# Designing a minibinder against Ligilactobacillus SecB

The target is the preprotein translocase subunit SecB from Ligilactobacillus.

Target sequence: MAKGLALNFQGYQINHLRYDIDNVSSEVLNYGEKMSVGFSDVKTGVSADNSQAVFSCGVLVESKLANGKDGEVPFRKITFDYTGIFTVINAEEKEITKDDILALFDEGASYIATSYIKDIVKNISNLDYRMPLNVNVPQFPNGLK

Starting binder: NFVYSGLDIKFEFDFPPGMSRELAEKMQDEAMAELEEEMEESDEDEFEAEVIVSGEDEDGNEKELKAKLTRRRKKN

Co-folded model of the target and the binder:
């Protein structure tokens, strides 16, 4: 129960989606795997009229398989731009600043926005017969202000 | 639009061979939680941490997962 100021999640938009997967030998599939998940240029914003707010970042997921002693073989790579879109709810109709709205991202809205990234990655990686990639998305505490 | 920038975060996981999906997911979650806790305690613009978590497969073999977090805040 808030002071009448809240963010209501409306949905997300994905842009520049790419899924690259390389041929690997069956022998290489028995070796270890290095996986990375990167979130780049994480930012938040508010529309000019304070009616909408957004969360955005670039997402890069990479998987590489060990190839014997010294090698790594690229396996799967997923990249996309993610934008989470919120409407601003000002139920008490008070004068509010953009900073008041942006603070809501530290109070849980960033988690709501990013929770769908895990599902997106899992769904994309599940398009082939290989096991889907399961990545956790961190909460972005205190770093988005 | 008014935008706060510019945070980059990267997680890396070195999975050993022969790790089942279930064990890998469990150990990954454990490593993520430890790394996130360390990140929350740091105010540094460039932060790096590394953890090793252990688990046991169905056959009783011990497996280790090495995980790394890097965070970079861009200049205001």
């Amino acid at each position: 129960m808030a002071k009448g100021l809240a963010l209501n999640f409306q949905g997300y938009q994905i842009n520049h989606l790419r899924y690259d997967i390389d041929n690997v030998s069956s022998e290489v599939l028995n070796y270890g795997e290095k996986m990375s998940v990167g979130f780049s240029d994480v930012k938040t914003g508010v529309s000019a009229d304070n009616s909408q707010a957004v969360f955005s970042c670039g997402v890069l997921v990479e998987s590489k398989l060990a190839n014997g002693k010294d090698g790594e073989v690229p396996f799967r790579k997923i990249t996309f731009d993610y934008t989470g879109i919120f409407t601003v709810i000002n139920a008490e109709e008070k004068e509010i600043t953009k900073d008041d709205i942006l603070a809501l991202f530290d109070e849980g809205a960033s988690y709501i926005a990013t929770s769908y990234i895990k599902d997106i990655v899992k769904n994309i990686s599940n398009l082939d017969y290989r096991m889907p990639l399961n990545v956790n998305v961190p909460q972005f505490p205190n770093g988005l202000k | 639009n008014f935008v706060y920038s510019g945070l980059d975060i990267k997680f890396e996981f070195d999975f050993p061979p022969g790790m089942s999906r279930e064990l890998a997911e469990k150990m990954q979650d454990e490593a993520m939680a430890e790394l996130e806790e360390e990140m929350e305690e740091s105010d540094e613009d460039e932060f790096e941490a590394e953890v090793i978590v252990s688990g046991e497969d169905e056959d009783g073999n011990e497996k280790e997962l090495k995980a790394k977090l890097t965070r970079r805040r861009k200049k205001n």

Nothing here is measured: the structures and the effects on binding are all computed predictions.

## The first strand and its leading loop

The first candidate makes I9L and M32H in the starting binder. On the strand, I9 pairs its backbone with target F39 and rests against F140, while M32, on the helix, lies against target N136. The predicted effect on binding is favorable. L9 adds packing against target F39 and P138, and H32 also reaches P138. A snugger fit around that proline may explain the gain, though neither substitution can take sole credit. Both are carried forward as the baseline.

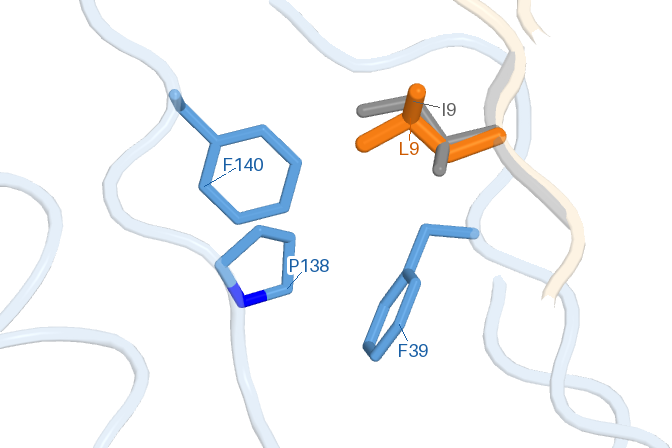
I9L beside target F39, P138 and F140, with the old side chain gray, the new one orange and target residues blue. These views use one predicted model apiece and draw its polar contacts as dashes; the text counts only contacts that most of the models share.

Next come V3S and S5N in the binder's leading loop. V3 pairs with the backbone of target T44 and contacts L102; S5 hydrogen-bonds to the backbone of target V42. Binding is predicted to be unchanged, so the baseline stays. S3 only grazes the target, while N5 packs against target L144 and bonds to its backbone, perhaps offsetting the loss.

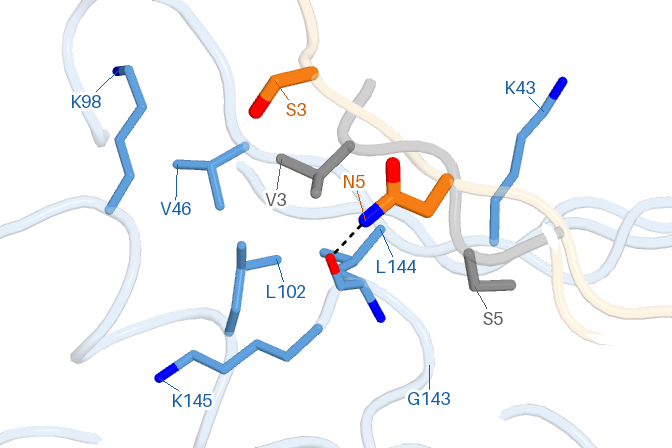
V3S and S5N near target K43, L102 and L144.

F2Y, G6S and E12Y alter a ring lying against target K43, G45 and V54, and two strand residues with only glancing contacts. This variant is expected to bind about as well as the baseline. Y2 loses most of its packing, while Y12 meets target S36 and binder K10 meets target G38, possibly an even trade.

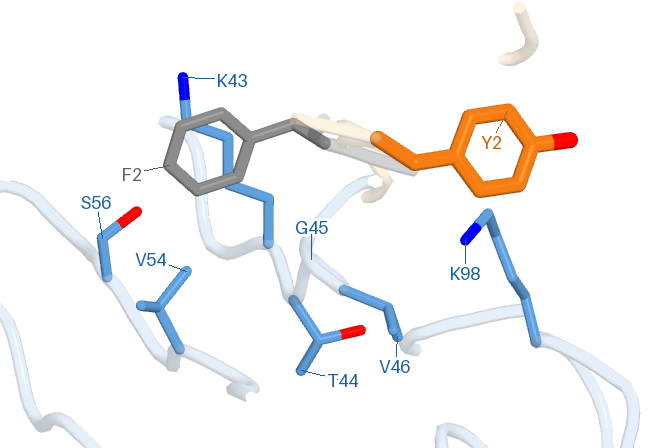
F2Y near target K43, G45 and V54.

F11D comes with E25R. F11 pairs with the backbone of target V37 and sets its ring against F39 and P138; E25, on the helix, touches target N134. Versus the baseline, this is predicted to be a far weaker binder. No reliable bound arrangement emerges. Putting a carboxylate against nonpolar rings is the likelier cause, although E25R may contribute.

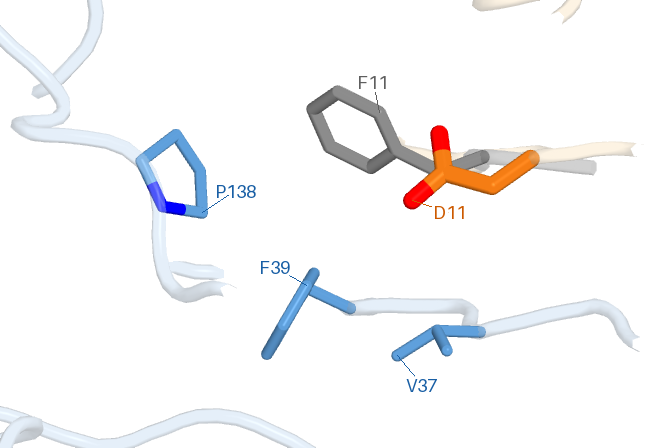
F11D laid onto the earlier design's pose, with target V37, F39 and P138.

## The helix and the flanking loops

P16A, E25K and D29P go in together. P16 skims target G32, E25 touches target N134, and D29 hydrogen-bonds to target N134 and N136. Computed affinity appears lower than the baseline's. A16 changes little, but K25 has no lasting contact, P29 loses both hydrogen bonds, and binder Q28 lets go of target N134. Proline cannot replace those polar interactions and may also distort the helix.

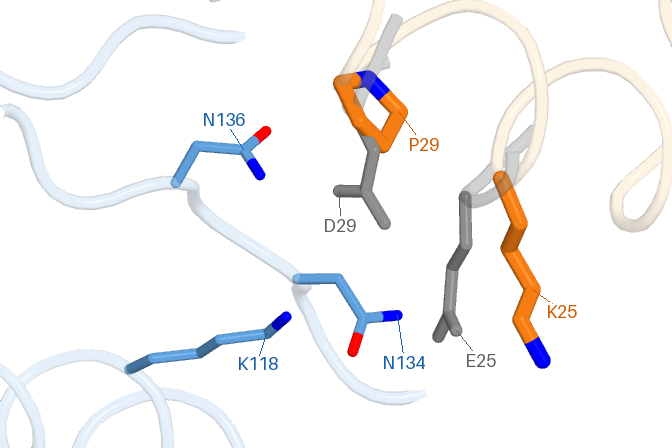
D29P and E25K near target K118, N134 and N136.

S5D and F47Y replace the serine bonded to target V42 and a second-strand residue with no persistent target contact. For this pair, predicted binding holds steady. D5 loses the hydrogen bond and binder Y4 leaves target K43, suggesting that both contacts are dispensable.

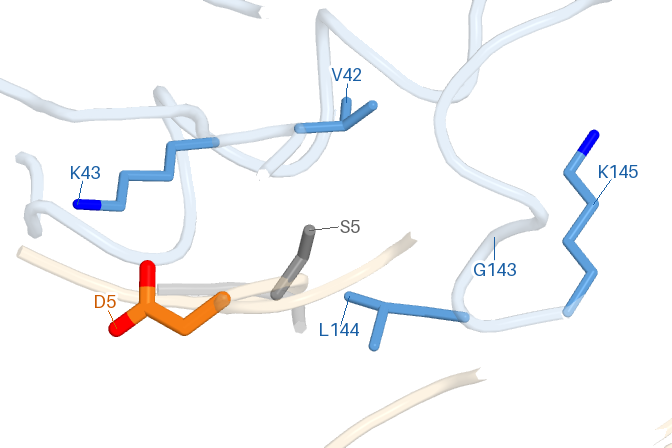
S5D near target V42, K43 and L144.

S5D returns with F2I and Q28I. In the baseline, S5 bonds to target V42, F2 lies against target K43, G45 and V54, and Q28 bonds to both backbone and side chain of target N134. The modelled effect is unfavorable. I2 shifts to target K98, D5 makes only light contacts, and I28 lies against target N136. Earlier candidates tolerate lost contacts at positions 2 and 5, so suspicion falls on I28, whose side chain cannot hydrogen-bond.

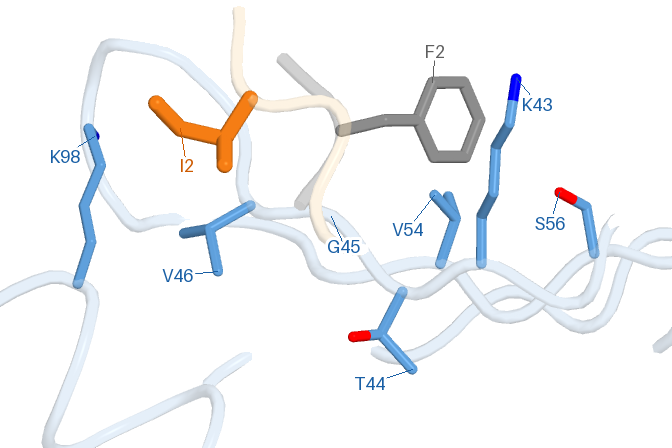
F2I near target K43, V54 and K98.

N1Y, K10N and S20F follow. N1 brushes target G45 to S47, K10 brushes target S36 to G38, and S20, in a loop, has no stable partner. The prediction is for greatly weakened binding relative to the baseline. The binder can no longer be placed with confidence, and the sparse original contacts do not explain why.

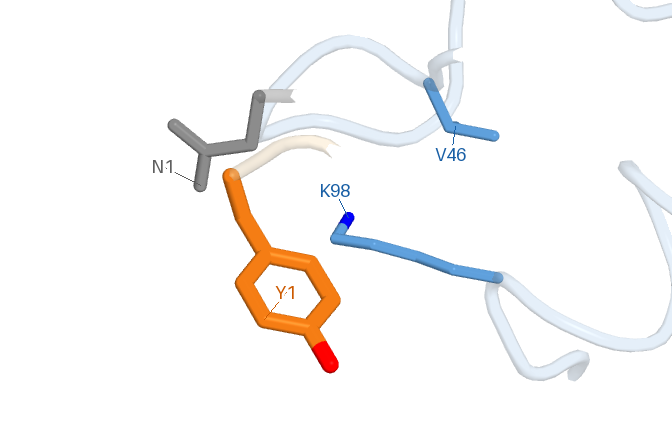
N1Y near target V46 and K98.

F15Y and E36F involve both strand and helix. F15 pairs with and rests against target E33; E36 contacts target P138 and bonds to the backbone of Q139. The variant is expected to bind less tightly than the baseline. Y15 adds contact with target M35, but F36 keeps only the P138 packing, and binder Q28 again releases target N134. The lost hydrogen bonds may outweigh the added contacts.

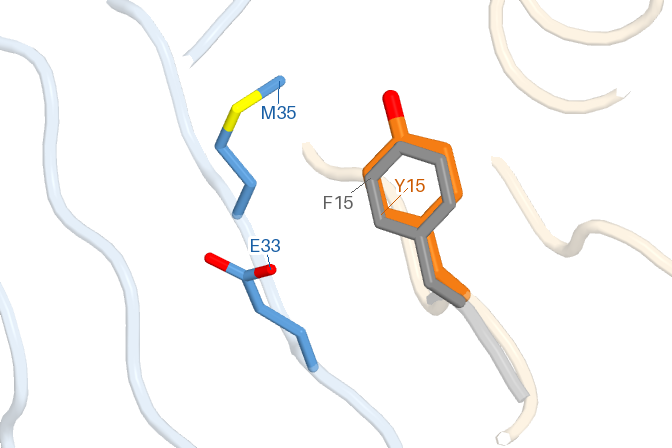
F15Y beside target E33 and M35.

## Packing along the strand and helix

V3I and L9M exchange nonpolar side chains where V3 touches target L102 and L9 touches target F39, P138 and F140. Versus the baseline, the variant is predicted to be about equally good. I3 contacts target K98 and L102 but loses its backbone pairing; M9 keeps its own pairing and packs against target P138 and F140. This patch seems to accept more than one hydrophobic shape.

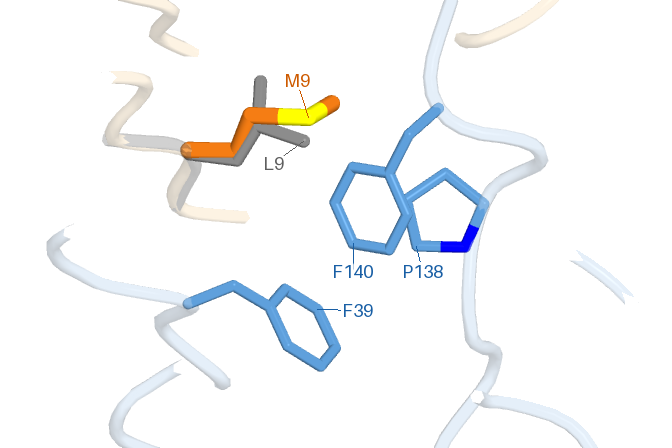
L9M beside target F39, P138 and F140.

S5L and E40F replace the serine bonded to target V42 and a helix glutamate that just reaches target P141. Computed affinity seems about the same. L5 settles against target K43, and F40 against target Q139 and P141, so extra nonpolar contact here apparently buys little.

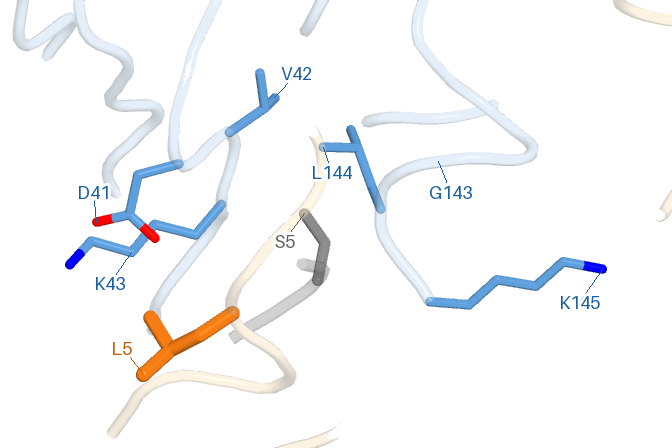
S5L near target V42, K43 and L144.

S5N is now paired with R21P. S5 has its bond to target V42, and R21, early in the helix, lies against target M131 and P132. For these two, modelled binding is steady. N5 is only loosely engaged this time, and P21 retains target M131. Proline is often tolerated at the start of a helix, which may apply here.

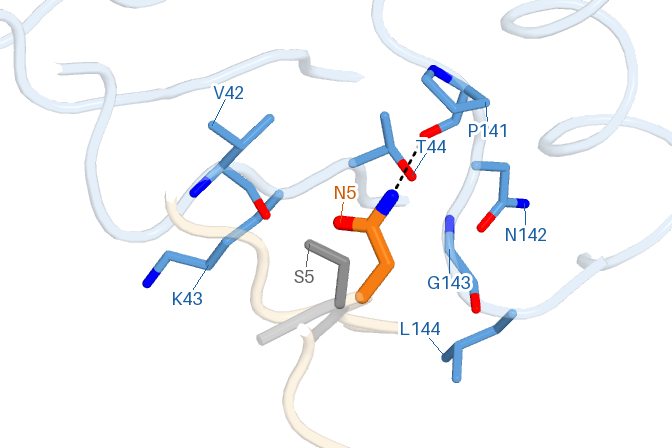
S5N near target V42, K43 and L144.

F2Y reappears with D29N, altering the ring against target K43, G45 and V54 and the aspartate bonded to target N134 and N136. The predicted effect is neutral. Y2 again loosens, while N29 keeps both hydrogen bonds, suggesting that polarity matters more than charge at position 29.

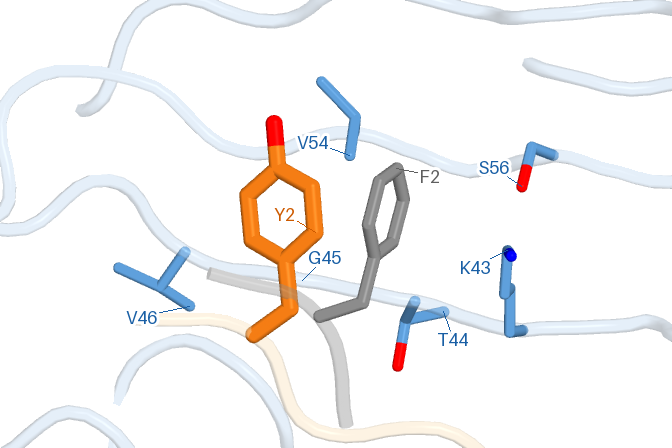
F2Y near target K43, G45 and V46.

D8S, F13Y and H32M come next. D8 contacts target S40 and bonds to the backbone of D41, F13 pairs with and leans on target M35, and H32 spans target N136 and P138. Binding is computed to weaken relative to the baseline. S8 largely disengages, Y13 keeps only its backbone pairing, and M32 trades target P138 for V137. That fits a preference for histidine at 32, but the strand substitutions could also be responsible.

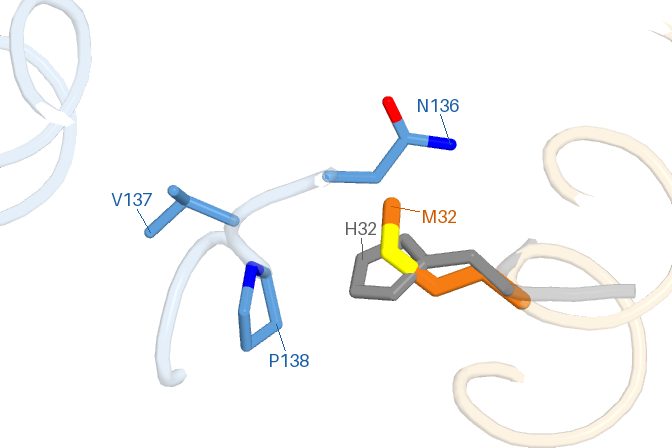
H32M beside target N136, V137 and P138.

V3D and H32L replace the valine at target T44 and L102 and the histidine on target N136 and P138. By prediction, this variant should bind less tightly than the baseline. D3 finds no lasting partner, whereas L32 keeps both neighbors. A charge may be unwelcome near target L102, or leucine may suit the polar N136 less well; the pair does not separate these possibilities.

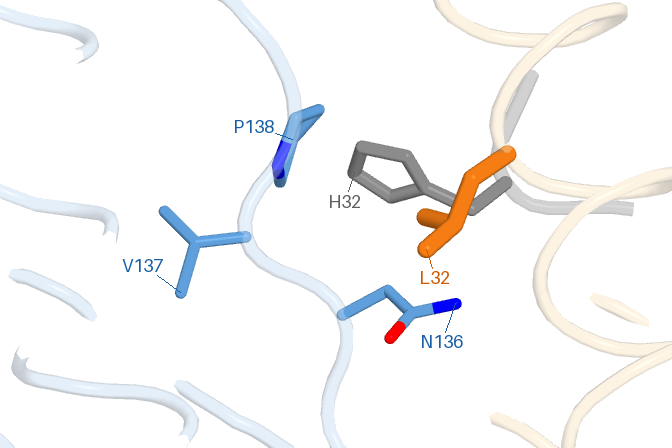
H32L beside target N136, V137 and P138.

## The paired strand and its surroundings

D8K, E12G and F13L all lie on the strand, where D8 engages target S40 and D41, E12 skims target M35 and S36, and F13 rests on M35. Versus the baseline, this is modelled as a comparable binder. K8 keeps only target S40, G12 stays marginal, and L13 remains paired while reaching target V135. Binder L7 loses its backbone pairing, but binder S5 now pairs with target V42, perhaps compensating.

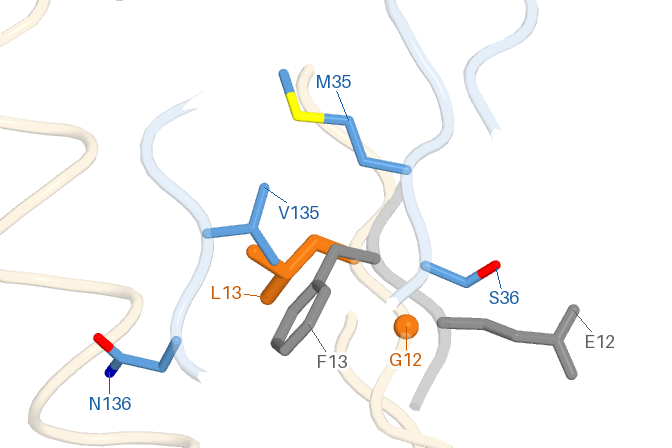
F13L and E12G near target M35, S36 and V135.

N1S and K10L change two lightly engaged residues, N1 near target G45 to S47 and K10 near target S36 to G38. Predicted affinity appears higher than the baseline's, and both substitutions are carried forward. Neither new residue makes much contact; binder F2 gains target V46, while L9 loses target P138. The contacts offer no clear explanation.

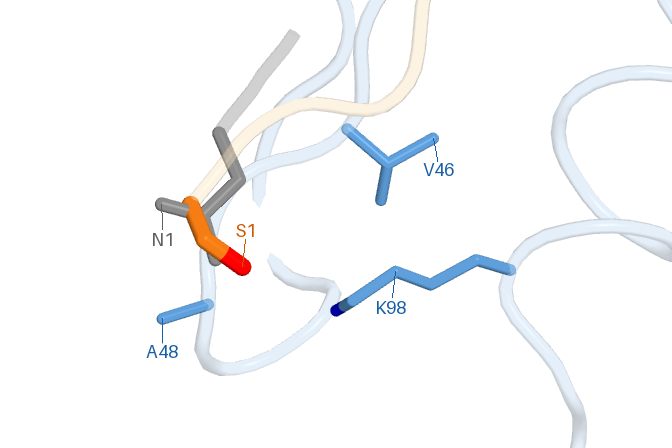
N1S near target V46, A48 and K98.

F11R and D43S replace the ring against target F39 and P138 and a loop residue with no regular target contact. For this pair, predicted binding is far lower. No trustworthy complex is obtained. With either charge at position 11 accompanying such a collapse, loss of the hydrophobic ring is the likely common cause.

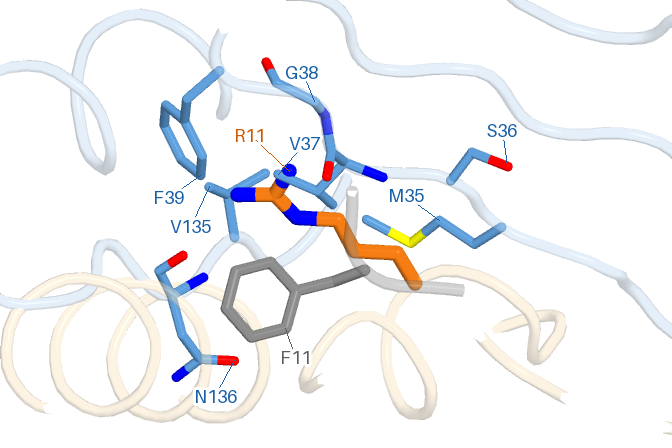
F11R laid onto the earlier design's pose, with target V37, F39 and N136.

Y4G, G6T and Q28K span loop, strand and helix. Y4 lies against target K43, G6 grazes target D41 and V42, and Q28 hydrogen-bonds to target N134. The computed effect is favorable, and all three join the baseline. G4 makes little contact, T6 takes over target K43, and K28 bonds to target N136 and the backbone of N134. Binder S1 also pairs with target V46. Longer backbone pairing and the lysine's bridging may both help, though their shares are unknown.

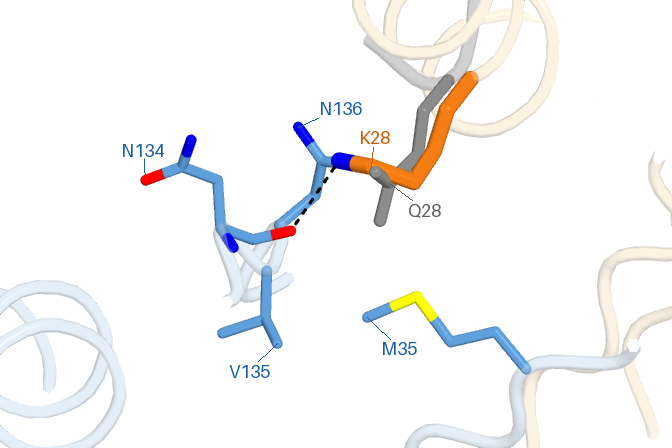
Q28K near target N134, V135 and N136.

## What the target wants from a binder

The best design carries N1S, Y4G, G6T, I9L, K10L, Q28K and M32H. It is predicted to bind far better than the starting design, with a confidently modelled interface.

Final binder: SFVGSTLDLLFEFDFPPGMSRELAEKMKDEAHAELEEEMEESDEDEFEAEVIVSGEDEDGNEKELKAKLTRRRKKN

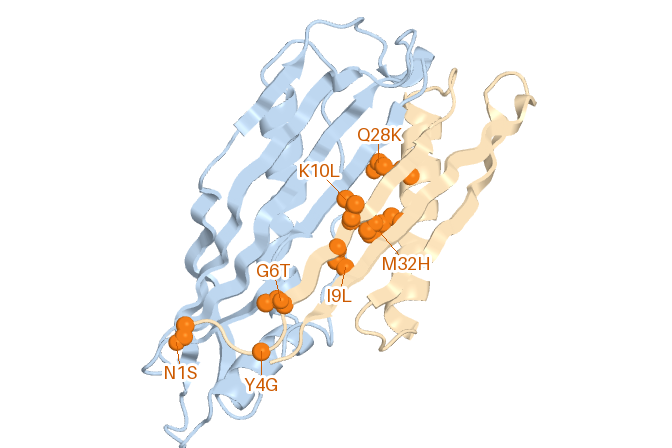
The final complex, with the target pale blue, the binder pale orange and side chains that differ from the start as orange spheres.

The predictions favor a binder that pairs its backbone along target E33 to V46, through binder positions 1, 3, 7, 9, 11, 13 and 15. At the center they favor hydrophobic side chains: phenylalanine at 11 against target F39 and P138, and leucine or methionine at 9 against target F140, with binder L7 packing alongside.

On the helix, they favor polar residues facing target N134 to Q139: a hydrogen-bond donor such as lysine or glutamine at 28, aspartate or asparagine at 29, histidine at 32 and glutamate at 36. Loop position 5 is comparatively permissive.

They argue most strongly against charge at binder position 11, and also against proline at 29, aspartate at 3, and nonpolar replacements at 28, 32 and 36. The combination of N1Y, K10N and S20F is strongly disfavored too, for unclear reasons. Every candidate changes several residues, so each single-position preference remains an inference.